Engineer: An isoleucine on one of the target's strands lies where this nanobody's framework and CDR loops meet. The target is the bacterial UPF0250 protein A3E87_08110.

Target: MPTEQPSALQFPCEFPIKVIGNNSETFEIEVLTIIKQYVRNLRENAIRTKPSKNSKYLAITITINAQSQQQLDTIYQALNQCPLVQIAL

Starting nanobody: QVQLQESGGGLVQAGGSLRLSCAASEHTSSIHGMGWFRQAPGKEREFVAAIVIAIDLPYYADSVKGRFTISRDNAKRTQYLQMSSLKPEDTAVYYCAAAHLDDDDADSDNLFYWGQGTQVTVSS

Structure prediction before any mutation:
Amino acid sequence: MPTEQPSALQFPCEFPIKVIGNNSETFEIEVLTIIKQYVRNLRENAIRTKPSKNSKYLAITITINAQSQQQLDTIYQALNQCPLVQIAL
Amino acid sequence: QVQLQESGGGLVQAGGSLRLSCAASEHTSSIHGMGWFRQAPGKEREFVAAIVIAIDLPYYADSVKGRFTISRDNAKRTQYLQMSSLKPEDTAVYYCAAAHLDDDDADSDNLFYWGQGTQVTVSS
């Protein structure tokens, strides 16, 4: 049986979600669209982007006030289903 | 700089199992997660599985859900990919990747660190 352990995080907490994808004009918009489906109080300064050195990839960091482990799990599953997202961490 | 070393690949019959390992050469608090990608001949590299380290959350490509399990050994700085119910379509070079998304790094020219790859061949 897998051991059920409480999350190392104490909720609510500030949590940075990091998303990497190909650097396209629509990638950031699609990621934000997904995040806003599950996060009600996203601040304007919650989002940072950084292109890779050769600009092939874009890293987006969205800092949310995470309410539960389940909220985070749901967000990561939604990001994984997005074709523009290579990986979310 | 993180260096990754994969092991555990090989030849296996359809329906069989393999466990891949990926050892990291050093600890760094800035590694956000680790993952596995694969590349079959003539195809683009595709995502297989990842683990978000901070919340211990594994997730998988649809093509491998229910058959592959990603896990970590915290003491050994090692990630594992347990592959079960293998199919010929799983034949590929499997690459371990680590995401180093340190916002304090002014030179972020490497979003991923990659291993050299390990071959998995599934015979029909």
């Amino acid at each position: 049986m897998p051991t059920e352990q409480p999350s190392a995080l104490q909720f609510p907490c500030e949590f940075p979600i990091k998303v990497i994808g190909n650097n396209s004009e629509t990638f950031e918009i699609e990621v934000l669209t997904i995040i806003k489906q599950y996060v009600r109080n996203l601040r304007e300064n919650a989002i940072r982007t950084k292109p890779s050195k050769n600009s092939k990839y874009l890293a987006i960091t969205i800092t949310i006030n995470a309410q539960s482990q389940q909220q985070l799990d749901t967000i990561y599953q939604a990001l994984n289903q997005c074709p523009l997202v290579q990986i979310a961490l | 700089q993180v260096q990754l070393q994969e092991s555990g690949g090989g030849l296996v019959q359809a329906g069989g199992s393999l466990r891949l390992s990926c050892a990291a050469s050093e600890h760094t608090s800035s590694i956000h997660g680790m993952g596995w990608f694969r590349q079959a001949p003539g195809k683009e590299r595709e995502f297989v599985a990842a683990i978000v380290i901070a919340i211990d959350l594994p997730y998988y490509a649809d093509s491998v859900k229910g058959r592959f399990t990603i896990s970590r050994d915290n003491a050994k700085r090692t990630q594992y990919l347990q592959m079960s119910s293998l199919k010929p379509e799983d034949t590929a070079v499997y690459y371990c990747a680590a995401a180093h998304l340190d916002d304090d790094d002014a030179d972020s020219d490497n979003l991923f660190y990659w291993g050299q790859g390990t071959q998995v061949t599934v015979s029909s």

What surrounds that isoleucine?

Analyst: It is target I87, touched by binder F37, F47, A50 and F112. CDR2 reaches a neighbouring helix, and CDR3 lies across the strands. Numbering is sequential along each chain, and mutations are always in the binder. Every structure and binding effect here is computed, however plausible, and none is measured.

Engineer: In CDR2, A54 touches target F15, and in CDR3, D103 forms a salt bridge with target K18. Does A54->V + D103->Y strengthen binding?

Analyst: No, predicted binding stays about the same. V54 also reaches target L9, while Y103 finds no stable partner. The changes may offset each other, or neither may matter much. We keep the starting design.

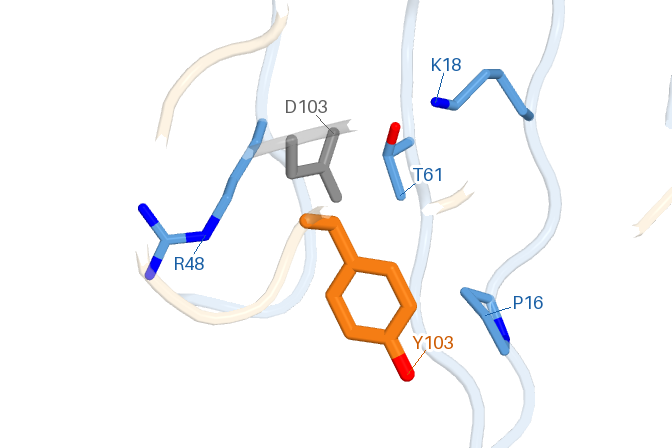
D103->Y near target K18 and R48, with the old side chain gray, the new one orange and target residues blue. In every panel, a dashed line is a polar contact in that particular model; a bond that most other predictions lack is treated as absent in the text.

Engineer: CDR3's L101 rests against target K18. Predict the outcome of L101->P on complex formation.

Analyst: It is predicted to be favoured, making this the best design so far. P101 has no lasting target contact, but binder I55 gains a backbone hydrogen bond to target Q69. Proline may help by restricting the loop's shape.

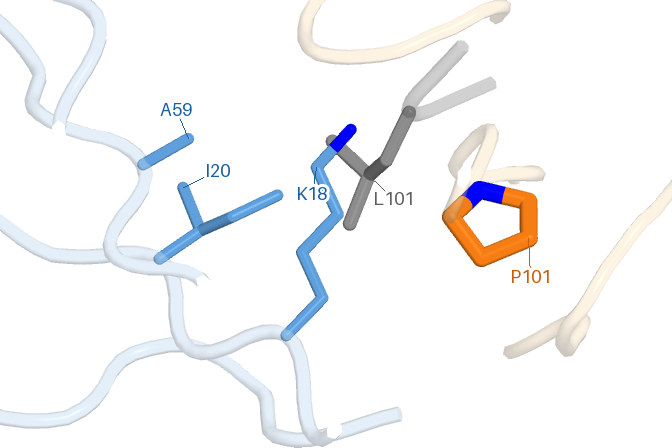
L101->P with target K18, I20 and A59.

Engineer: Neither P101 nor N110 holds a steady target contact. Should I expect P101->L + N110->G to leave binding intact?

Analyst: Yes, the prediction hardly moves, so P101 stays. L101 touches target P16, G110 stays free, and the bonds from binder I55 and D103 to target Q69 and R48 disappear. The contacts don't explain why undoing the proline costs so little here.

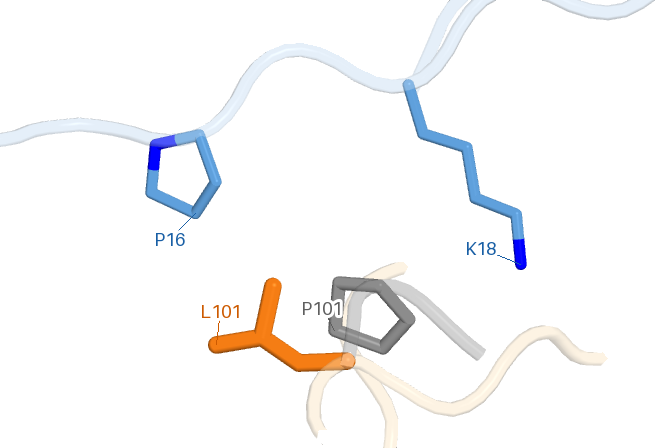
P101->L with target P16 and K18.

Engineer: CDR2's V52 sits against target Y76 and L89, while P101 is free. Does V52->I + P101->K strengthen binding?

Analyst: No, predicted binding gets much weaker. I52 trades target Y76 for F15, and K101 only grazes target K18. The binder shifts, taking F47 and A50 off target I87 despite new salt bridges from D102. Crowding at 52 or losing the proline could be responsible.

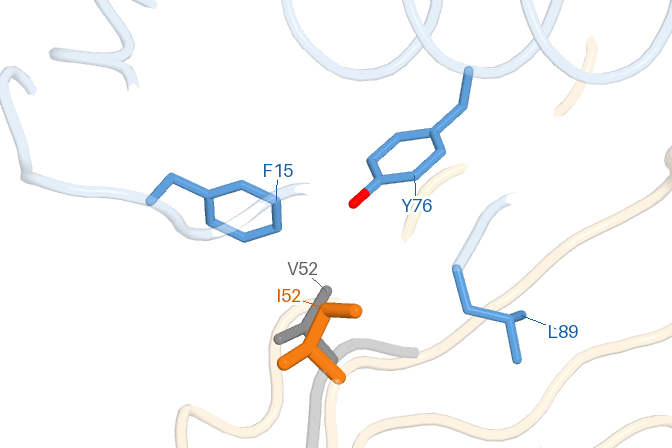
V52->I with target F15, Y76 and L89.

Engineer: CDR3's F112 contacts target I20 and I87. What is the prediction for F112->I?

Analyst: Complex formation is predicted to be disfavoured. I112 keeps target I20 but meets Q86 instead of I87, which binder F47 also leaves. A side chain branching so close to the backbone may fit this spot poorly.

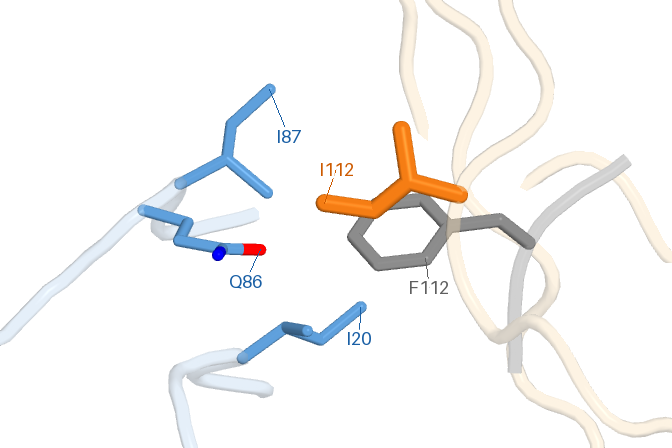
F112->I with target I20, Q86 and I87.

Engineer: Should I expect N110->G alone to change binding, given that N110 has no regular target partner?

Analyst: Expect it to leave binding intact. G110 merely brushes target K50, so the asparagine seems to contribute little. The best design so far still carries only L101->P.

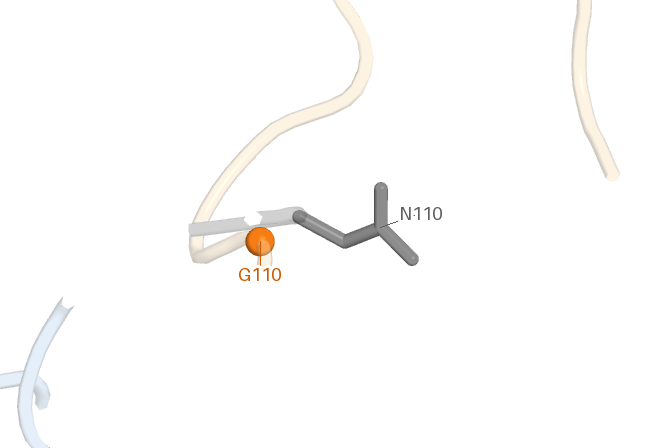
N110->G, with no target residue close enough to be drawn.

Engineer: With N110 free and F112 on target I20 and I87, does N110->G + F112->L strengthen binding?

Analyst: Yes, it is predicted to, and both mutations join the best design so far. L112 keeps both partners, G110 skims target S52 and Y57, and binder F37 gains target Q86. Since G110 alone changes little, leucine probably makes the difference, perhaps fitting these aliphatic neighbours better than a ring does. It may still need the glycine.

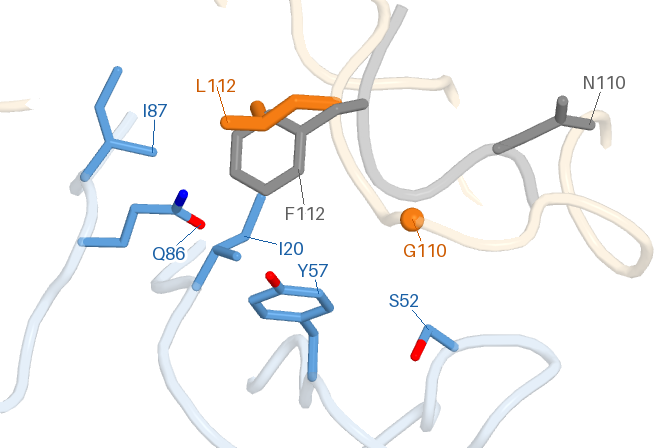
N110->G + F112->L with target I20, S52, Y57, Q86 and I87.

Engineer: In CDR2, I51 hardly reaches target L89, while I55 nestles among target L9, F15, L72 and Y76. Predict the outcome of I51->L + I55->E.

Analyst: The complex is predicted to be strongly disfavoured. L51 remains marginal, E55 keeps only target F15, and the binder shifts, with F47 and A50 leaving target I87. Putting a charge in a hydrophobic pocket is the likely cost, though the mutations aren't separated.

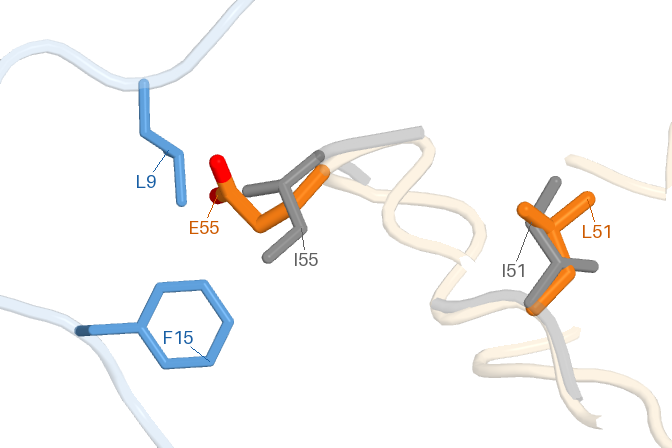
I51->L + I55->E with target L9 and F15.

Engineer: Back to V52, between target Y76 and L89. Should I expect V52->Y to leave binding intact?

Analyst: Expect a large change for the worse. No reliable pose emerges, so I can't describe new contacts. The ring may simply be too big.

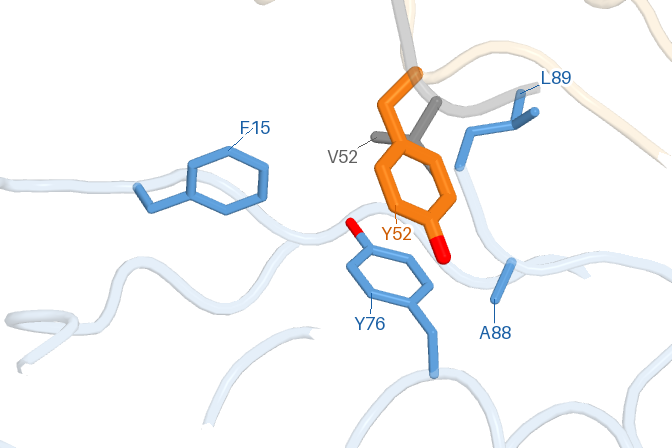
V52->Y with target F15, Y76, A88 and L89.

Engineer: CDR2's Y59 lies against target N80 and A88, hydrogen bonding to A88's backbone. L112 covers target I20 and I87. Does Y59->R + L112->R strengthen binding?

Analyst: No, predicted binding is far weaker. R59 retains only target N80, and R112 has no stable contact. A charged side chain should suit the greasy patch facing 112 poorly, but either arginine could contribute.

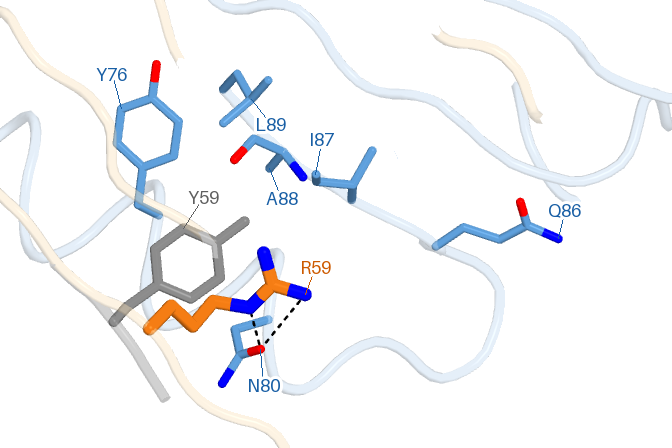
Y59->R with target Y76, N80, I87 and A88.

Engineer: A50, in CDR2, touches target I87. How does A50->I affect complex formation?

Analyst: It is predicted to be heavily disfavoured. I50 reaches both target I87 and L89, but binder F47 loses I87 and binder Y59 loses its hydrogen bond to A88. The added bulk probably displaces neighbouring contacts.

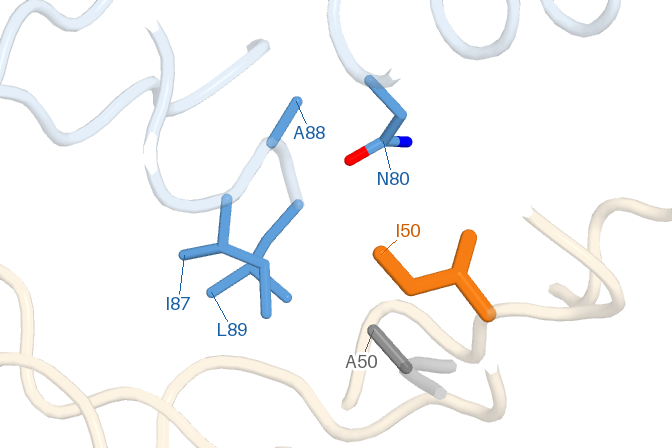
A50->I with target N80, I87, A88 and L89.

Engineer: CDR1's G33 only just meets target L89. Should I expect G33->W to change binding?

Analyst: Yes, much for the worse in the prediction. W33 contacts target I87 and L89 and hydrogen bonds to A88's backbone, but the binder moves, pulling F47 and A50 off I87. A new residue can make attractive contacts while apparently spoiling the overall fit.

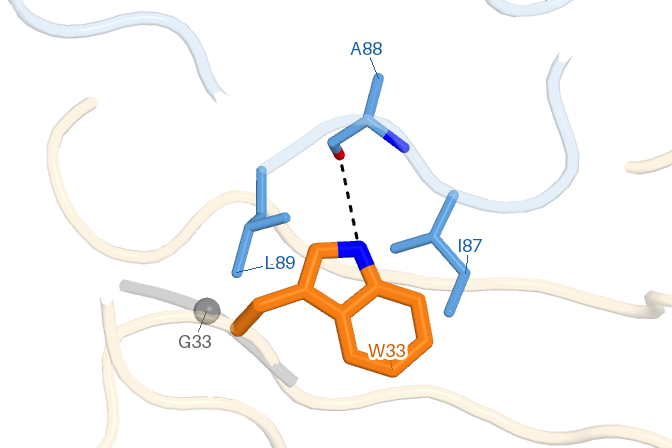
G33->W with target I87, A88 and L89.

Engineer: CDR2's L57 leans on target D73 and Y76, and CDR3's D109 brushes target S52, N54 and Y57. Does L57->K + D109->S strengthen binding?

Analyst: No, it is predicted to weaken it. K57 forms a salt bridge with target D73 but gives up Y76, while S109 stays peripheral. The binder shifts, and its F37, F47 and A50 leave target I87. The new charge pair seemingly can't repay the lost packing.

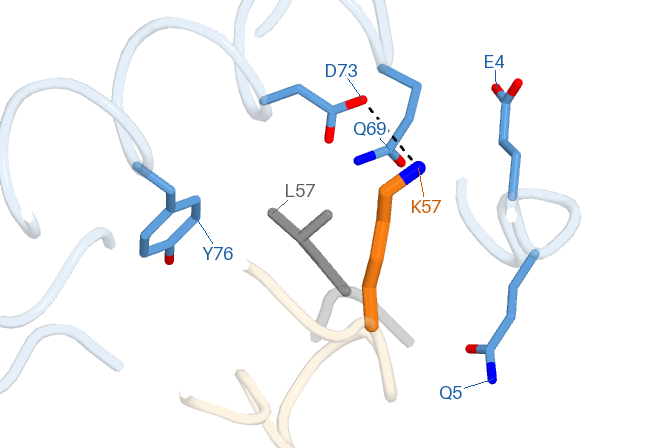
L57->K with target Q69, D73 and Y76.

Engineer: I55 occupies the pocket of target L9, F15, L72 and Y76, and CDR3's A106 has no steady partner. Predict the outcome of I55->Y + A106->P.

Analyst: Complex formation is predicted to suffer badly. Y55 exchanges target Y76 for Q69, and P106 grazes target K53. The ring may fit poorly or the proline may distort CDR3; the contacts don't settle it.

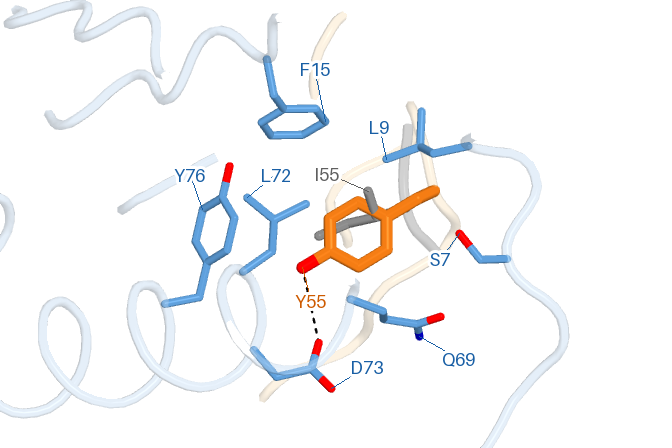
I55->Y with target L9, F15, Q69, L72 and Y76.

Engineer: Y59 touches target N80 and bonds to target A88. Should I expect Y59->N to leave binding intact?

Analyst: Yes, it is predicted to stay about level, and we keep Y59. N59 gives up target A88 but hydrogen bonds to N80, so a smaller polar residue seems able to serve here.

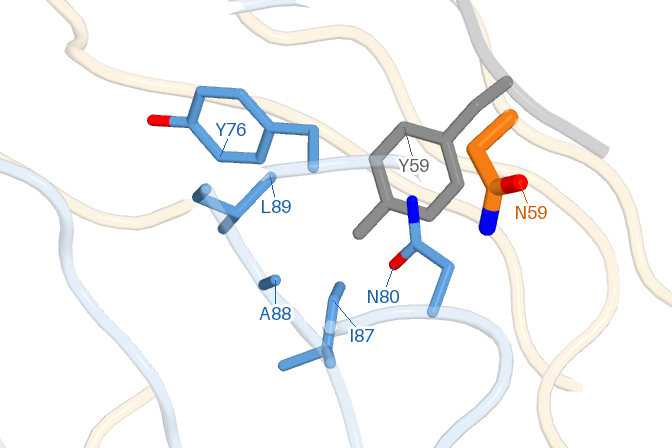
Y59->N with target Y76, N80 and A88.

Engineer: CDR1's M34 scarcely reaches target L89, and V52 contacts target Y76 and L89. Does M34->L + V52->Y strengthen binding?

Analyst: No, predicted binding falls sharply. L34 remains marginal. Y52 touches target Y76 and hydrogen bonds to D73, but binder F47 and A50 lose target I87. Tyrosine also fares badly alone, making its bulk the likely cause.

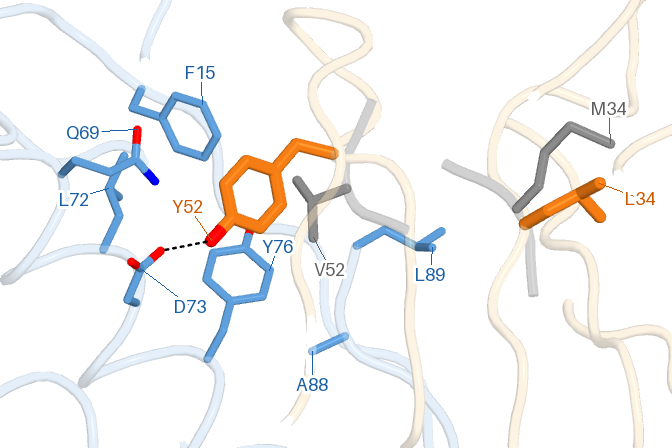
M34->L + V52->Y with target F15, D73, Y76 and L89.

Engineer: Y59 meets target N80 and A88, and CDR3's D107 skims target K53. What do you predict for Y59->H + D107->N?

Analyst: Complex formation is predicted to be essentially unaffected, so neither is kept. H59 retains target N80, N107 is free, and the pose shifts. Again, the side-chain bond to target A88 looks dispensable.

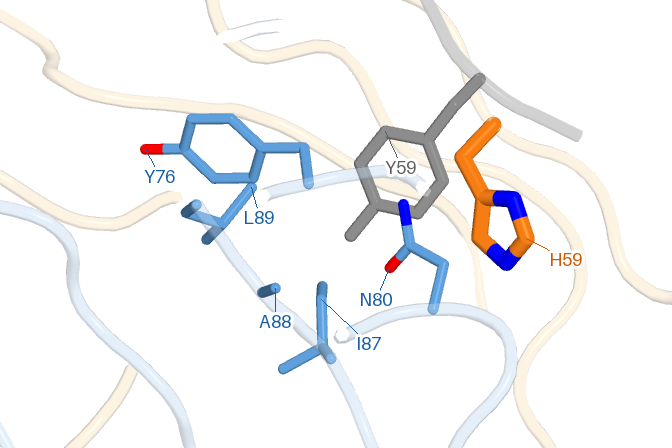
Y59->H with target Y76, N80 and A88.

Engineer: L112 spans target I20 and I87. Should I expect L112->V to change binding?

Analyst: Expect a marked change for the worse. V112 reaches only target I20, and binder F47 and A50 also lose I87. Valine is probably too short and, like isoleucine, branches too early.

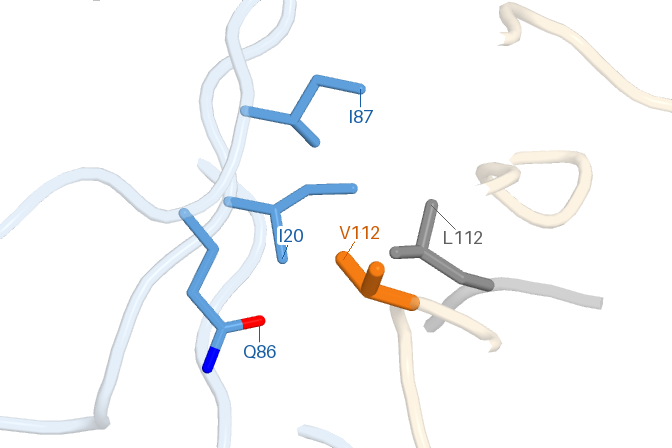
L112->V with target I20, Q86 and I87.

Engineer: Which design is best overall?

Analyst: The one with L101->P + N110->G + F112->L. It is predicted to bind far better than the start, with moderate confidence in its interface.

Final nanobody: QVQLQESGGGLVQAGGSLRLSCAASEHTSSIHGMGWFRQAPGKEREFVAAIVIAIDLPYYADSVKGRFTISRDNAKRTQYLQMSSLKPEDTAVYYCAAAHPDDDDADSDGLLYWGQGTQVTVSS

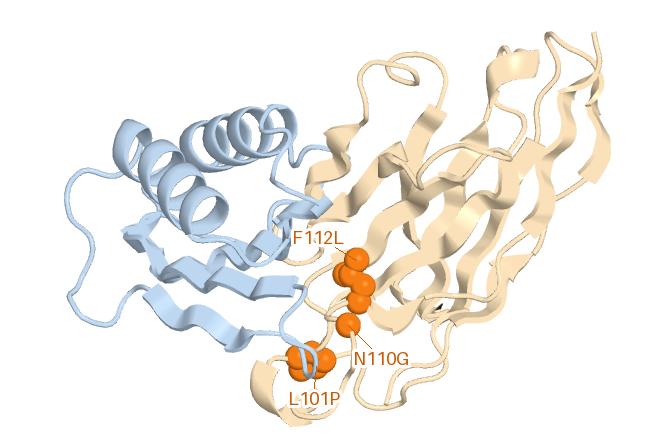
The final complex, with the target pale blue, the binder pale orange and side chains that differ from the start as orange spheres.

Engineer: So what does this target want from a binder?

Analyst: The predictions favour close hydrophobic packing around target I87, supplied by binder F37, F47, A50 and L112. Whenever F47 loses that contact, predicted binding drops. Leucine is preferred at 112, bridging target I20 and I87, with binder L111 covering the adjoining strands.

They also favour small residues at binder 33 and 50, valine at 52, isoleucine at 55 in the pocket of target L9, F15, L72 and Y76, and leucine at 57 against Y76, though the evidence for 55 and 57 comes from paired mutations. Binder 59 accepts tyrosine, asparagine or histidine beside target N80, and CDR3 does well with proline at 101 and glycine at 110.

They argue against extra bulk at binder 33, 50 or 52, valine or isoleucine at 112, and charges in place of the hydrophobic contacts, even when a new hydrogen bond or salt bridge comes with the change.